# Minibinder variants against the BIG2 domain of the Bacillus phage B103 major capsid protein

Target sequence: AVTQVIVSPAIASVKQGKSQAFTAYVRATDDKEHEVVWSVDGGSTGTSISSDGVLTVAANETNQLTVKATVDIGTADEP

Starting binder sequence: SPAPYNIVFAVSPEQLRNPAFRRAYNYLGERSVRMFEGDYTLEDVLEFLEEAARVFREAGLERGAEDAEVAAEEIREIIEEEEAAAQ

Co-folded model of the target and the binder:
């Protein structure tokens, strides 16, 4: 089971129109593959985060943003 | 005009279950929204990140404090470089 998910950096400043990479450190008691799903809250059109954790901030973005790393989407991922 | 930088928080649901983390995150989030509603400068962003480091540190969230300090130093360097370029 997943016991800890740590996202780094926890806070960053990103220039409009630029990107920032985030990393999720997942600790678990099993050897199972634990998929990380990235999402960003607060963003305007053009602000997005890739499946690899790279946030791109829109050139017109005016709000603070929250990146979320969610692990064990499909926690019952058994055949 | 406003500084062209955004504050980005990065969290997991597991971190938000920690009350100290959740309180710090909520406090800083509300503060950043207020800052971005008005005219703000890179110095305002720096001051915010320095406060974020103090808030995280006081909450015992050392990793978050370190991340805020790194972000603050990056902004400080940009300010110094822009000041030098304007000379």
């Amino acid at each position: 089971a997943v016991t800890q998910v740590i996202v780094s950096p926890a806070i960053a400043s990103v220039k409009q129109g630029k990107s920032q990479a985030f990393t999720a450190y997942v600790r678990a008691t099993d050897d199972k593959e634990h998929e990380v799903v990235w999402s960003v809250d607060g963003g305007s059109t053009g602000t997005s985060i890739s499946s690899d954790g790279v946030l791109t901030v829109a050139a017109n973005e005016t709000n603070q943003l929250t990146v979320k790393a969610t692990v064990d989407i499909g926690t019952a991922d058994e055949p | 005009s406003p500084a062209p930088y955004n504050i980005v928080f990065a969290v997991s649901p597991e971190q938000l279950r920690n009350p100290a983390f959740r309180r710090a995150y909520n406090y800083l989030g509300e503060r950043s929204v207020r800052m971005f509603e008005g005219d703000y400068t890179l110095e305002d962003v720096l001051e915010f990140l320095e406060e974020a480091a103090r808030v995280f540190r006081e909450a015992g969230l050392e990793r978050g404090a370190e991340d805020a300090e790194v972000a603050a130093e990056e902004i400080r360097e940009i300010i110094e470089e822009e000041e030098a370029a304007a000379q």

All structures and binding outcomes described here are computed predictions, not measurements.

## Strand 1 and its surroundings

In round 1, Y5F with F9W makes the binder inferior to the starting design in predicted binding. F5 keeps the tyrosine's contacts with target S13, V14 and K15. W9 trades target Q64 for T66, while binder Y25 loses its hydrogen bond to T66. The larger ring may displace Y25, although neither mutation is tested alone.

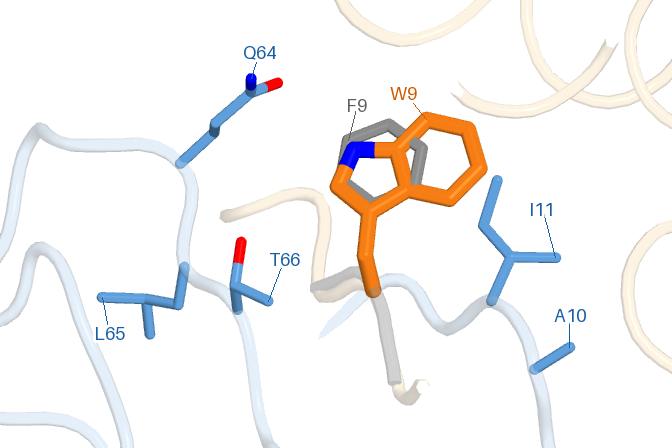
F9W beside target I11, Q64 and T66, with the old side chain gray, the new one orange and target residues blue. Here and below, any dashes link polar atoms that lie close in one sampled model; only those that persist from model to model count as bonds in the text.

Round 2 introduces N6S and S12G, and the result is a decline in modelled binding. Binder N6 hydrogen-bonds to the target backbone at E61 and N63, and binder S12 does so at V5. These bonds all disappear, plausibly because serine is too short at position 6 and glycine has no side chain.

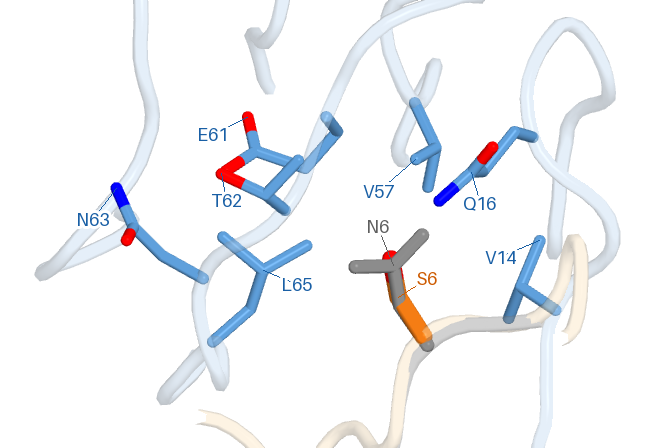
N6S beside target V14, E61 and N63.

For Y5Q with N6V in round 3, the prediction is, in short, far worse. The pair removes the ring lying along target S13 to K15 and the amide bonded to the target's E61 to N63 loop. The variant cannot be placed reliably, so its new contacts are unknown.

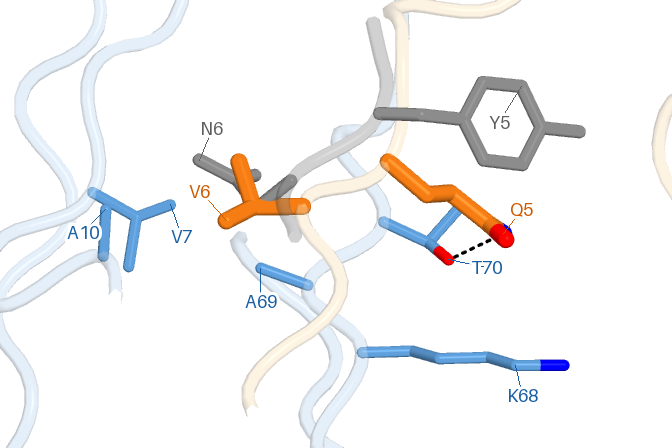
N6V and Y5Q, with the old binder laid onto the new pose and target V7, A10, K68, A69 and T70 drawn.

If Y5W and G64L are made, as in round 4, the binder is expected to bind far worse. W5 touches the same target residues as the tyrosine, whereas L64 presses against target A10, which the glycine only grazed. Crowding at binder position 64 is a possible cause.

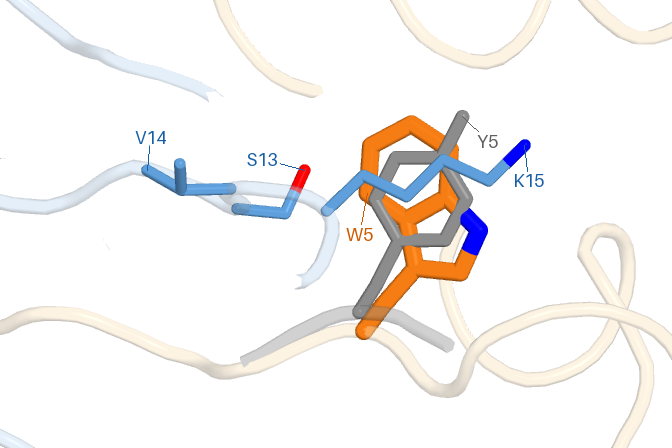
Y5W beside target S13, V14 and K15.

In predicted binding, V8W in round 5 is far inferior to the starting design. The valine sits among target V14, F22, L55 and L65. Tryptophan keeps the backbone bond to target A12 but loses F22 and spreads toward S13 and V57, suggesting that it is too large to seat in this hydrophobic pocket.

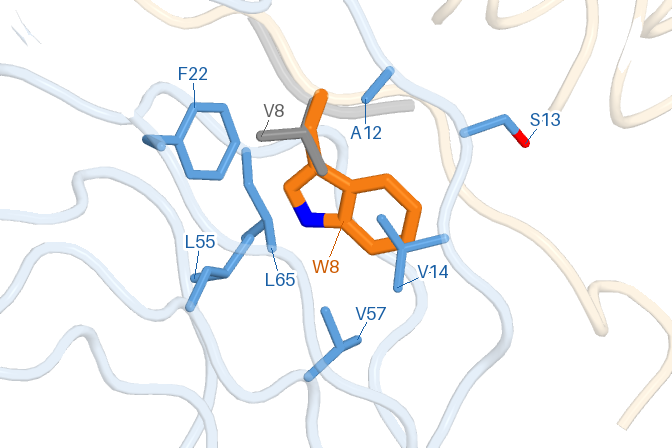
V8W among target V14, F22, L55, V57 and L65.

Introducing P4R and Q15E in round 6 brings essentially no shift in computed binding. R4 retains the backbone bond to target Q16 but puts a positive charge near target K15. E15 contacts target V5 and bonds to the backbone of V7, both scarcely reached by the glutamine. The effects may cancel, or both may be small.

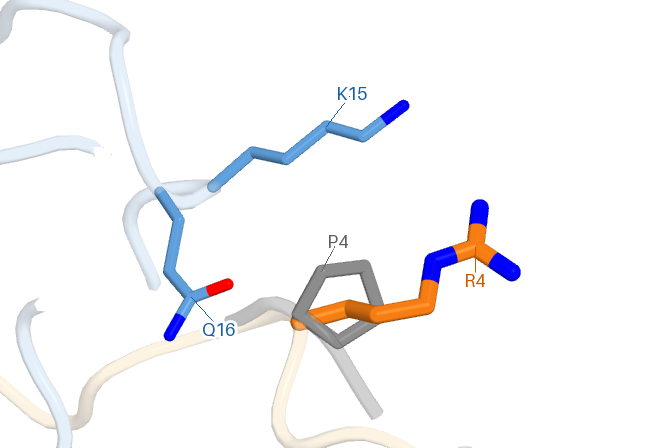
P4R beside target K15 and Q16.

## Helices 1 and 2

The prediction for F36Q in round 7 is, in a word, better. The phenylalanine rests against target Q64, whereas the glutamine hydrogen-bonds to the backbone of target T62, and binder I7 gains contact with Q64. An amide probably suits this polar loop better than an aromatic ring does. F36Q is carried forward.

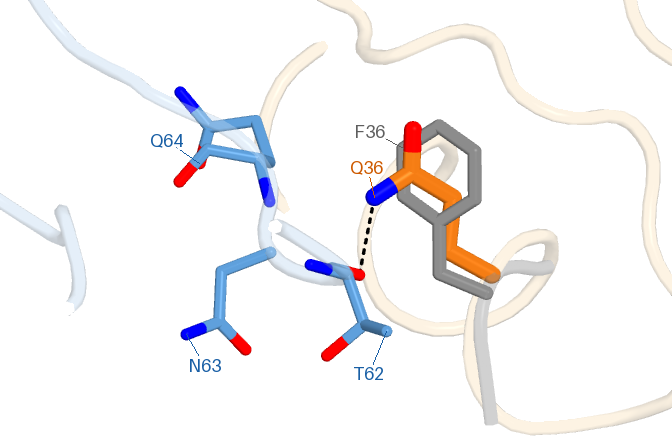
F36Q beside target T62, N63 and Q64.

With P13Q and E14H added in round 8, the binder is expected to bind slightly better. Position 13 remains at the fringe of target A69 and T70, while H14 keeps the glutamate's contact with target Q4 and adds V5. That wider contact may contribute, but the mutations are not separated. Both are carried forward.

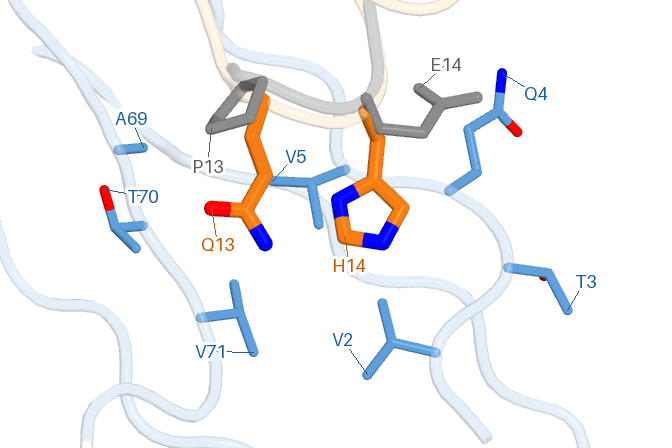
E14H and P13Q near target Q4, V5, A69 and T70.

## Strand 1 and the contacts of helices 1 and 4

In round 9, N6Y makes predicted binding inferior to that of the best design so far. The tyrosine reaches target Q16 and V57 and still bonds to the backbone of E61, but it loses the asparagine's bond to N63. The added contacts apparently cannot replace that interaction.

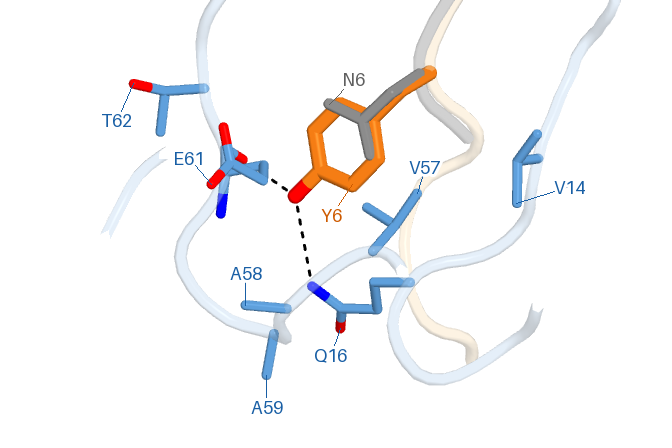
N6Y among target Q16, V57 and E61.

Round 10 introduces R63E, with no appreciable shift in modelled binding. The arginine leans on target I6, and the glutamate finds no consistent partner, so this contact appears dispensable. The binder keeps R63.

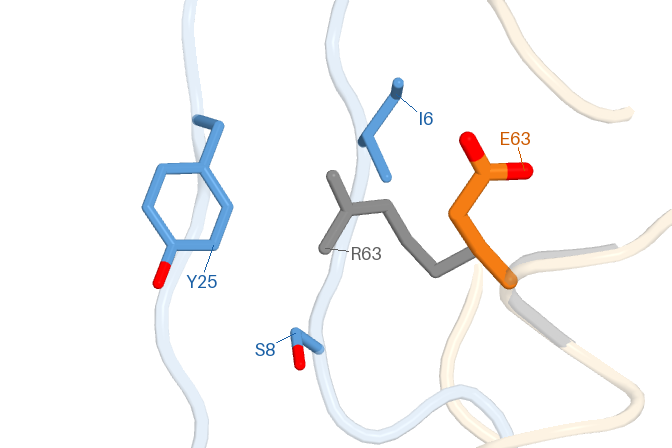
R63E near target I6, S8 and Y25.

Y5W alone, in round 11, is best summed up as neutral in the prediction, and it is not kept. Tryptophan preserves the tyrosine's contacts with target V14 and K15 and adds S13, which binder I75 gives up. This tolerance points to G64L as the likelier liability in round 4, although the backgrounds differ.

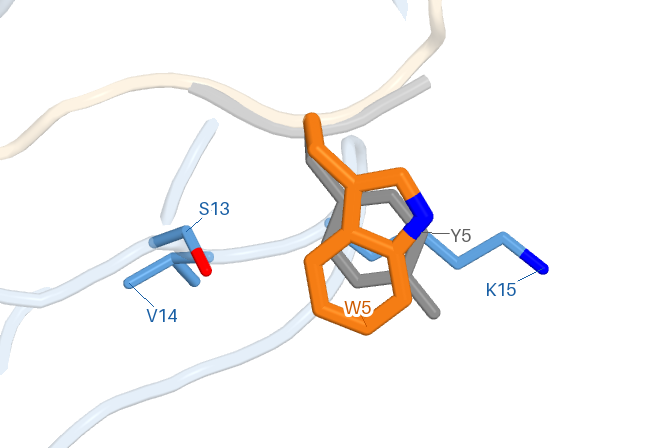
Y5W alongside target S13, V14 and K15.

If N6Q is made, as in round 12, the binder is expected to bind about equally well. Glutamine loses the backbone bond to target E61 and gains a bond to Q16, but it preserves the bond to the backbone of N63. Set against N6Y, this suggests that N63 is the more important partner. The binder retains N6.

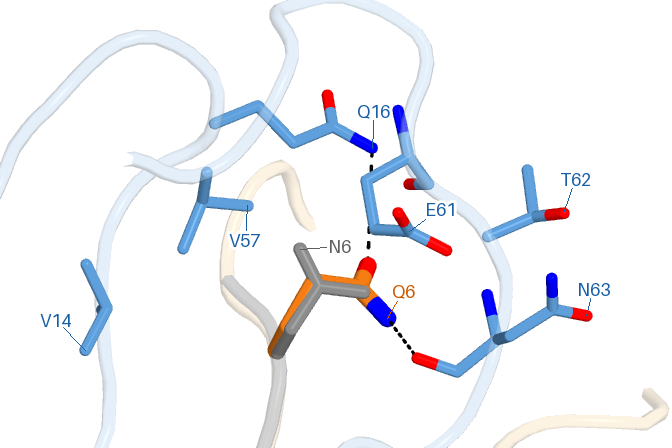
N6Q among target Q16, E61, T62 and N63.

In predicted binding, Q15D in round 13 is on par with the best design so far. The glutamine only skims target V5 to V7, and the shorter aspartate makes no lasting contact, so there seems little to lose. Q15 stays.

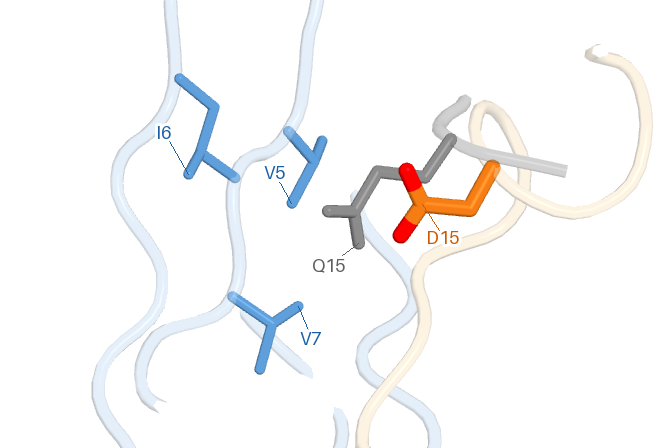
Q15D near target V5, I6 and V7.

Introducing N6M and H14L in round 14 produces a decline in computed binding. Methionine lies against target Q16, E61 and T62 but cannot reproduce the amide's hydrogen bonds to the loop. L14 keeps target Q4 and loses V5, and binder Q36 loses its bond to target T62. The result fits a preference for an amide at position 6 without isolating it.

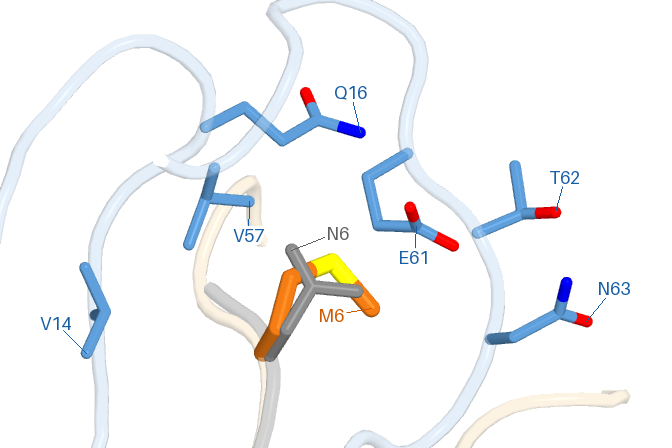
N6M among target Q16, E61, T62 and N63.

For R63W in round 15, the one-word prediction is neutral. Tryptophan keeps the contact with target I6 and adds target A10, but is not carried forward. Together with R63E, this suggests that binder position 63 is fairly indifferent to charge and size.

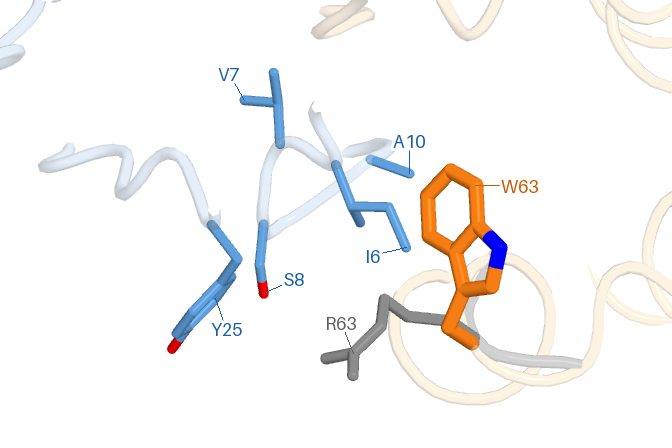
R63W near target I6, S8 and A10.

When I7S is made in round 16, the binder is predicted to bind worse. The backbone bond to target L65 survives, but the isoleucine's contacts with target I11 and Q64 do not. Strand pairing evidently benefits from nonpolar cover that a small hydroxyl side chain is unlikely to supply.

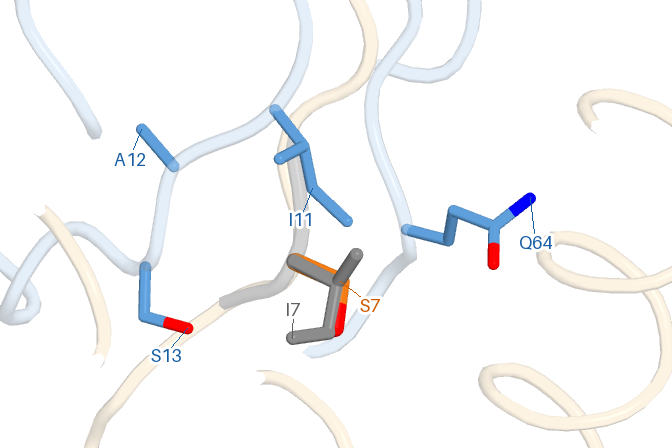
I7S beside target I11 and Q64.

## The helices around the paired strand

In round 17, Q36S with A68F leaves modelled binding far inferior to that of the best design so far. Serine bonds to target Q64 in place of the T62 backbone. F68 bears on target I11, which the alanine hardly reached, and binder I7 and F9 lose target Q64. Either the lost bond or crowding around I11 could be responsible.

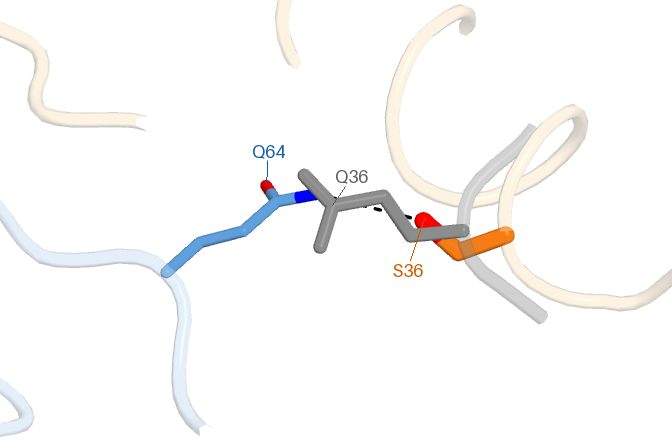
Q36S beside target Q64, with the old binder laid onto the new pose.

Round 18 introduces Q13P and G29K and yields an improvement in predicted binding. The restored proline settles against target T70, and the lysine lies along target Q64, where their predecessors made only glancing contact. Either may help by filling space at the edge of the interface. Both are carried forward.

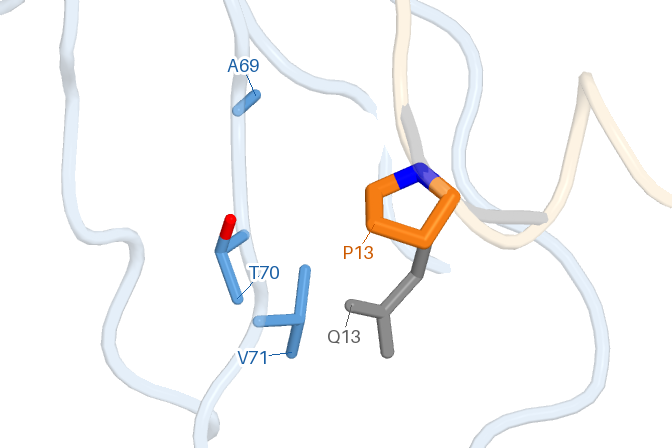
Q13P beside target A69, T70 and V71.

Summed up in a word, the prediction for Q15W with L49I in round 19 is worse, and neither is kept. W15 gains a bond to the backbone of target V5, and I49 touches target I11 as the leucine did. However, binder H14 loses target V5 and binder I7 loses target I11, so either mutation may disturb its neighbours.

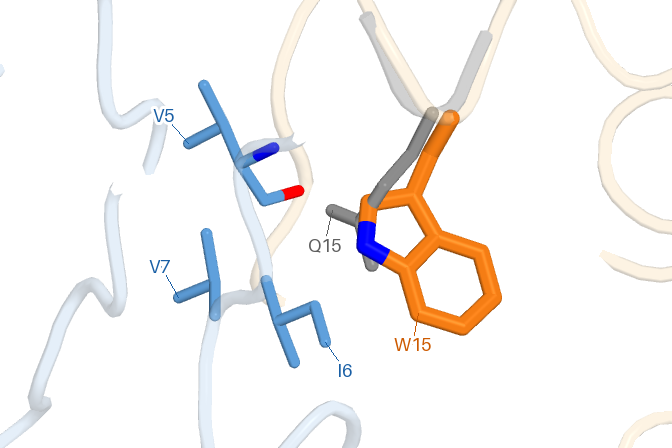
Q15W near target V5, I6 and V7.

## The complete interface

The best design overall comes from round 18. It differs from the start by E14H, G29K and F36Q, and is predicted to bind far better, with a confidently modelled interface.

Final binder sequence: SPAPYNIVFAVSPHQLRNPAFRRAYNYLKERSVRMQEGDYTLEDVLEFLEEAARVFREAGLERGAEDAEVAAEEIREIIEEEEAAAQ

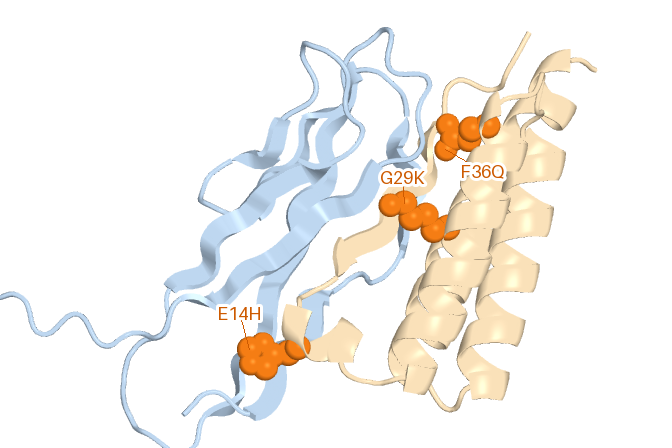
The final complex, with the target pale blue, the binder pale orange and side chains that differ from the start as orange spheres.

The predictions favor a binder strand, residues 5 to 11, whose backbone pairs with target A10, A12 and V14 on one side and L65, V67 and A69 on the other. Along it, they favor a compact hydrophobic residue at position 8 for the pocket around target F22, a nonpolar side chain at 7 against target I11, and asparagine or glutamine at 6 to reach the backbone of target N63. Position 5 accepts tyrosine or tryptophan.

Beyond the strand, the clearest preference is for glutamine at binder position 36, bonded to the backbone of target T62. Binder H14, and K29 with P13, have support only from paired mutations, while position 63 tolerates varied side chains. The predictions disfavor tryptophan at 8, serine at 7 and loss of the amide at 6. More tentatively, they disfavor enlarging binder G64 or A68, which face target A10 and I11.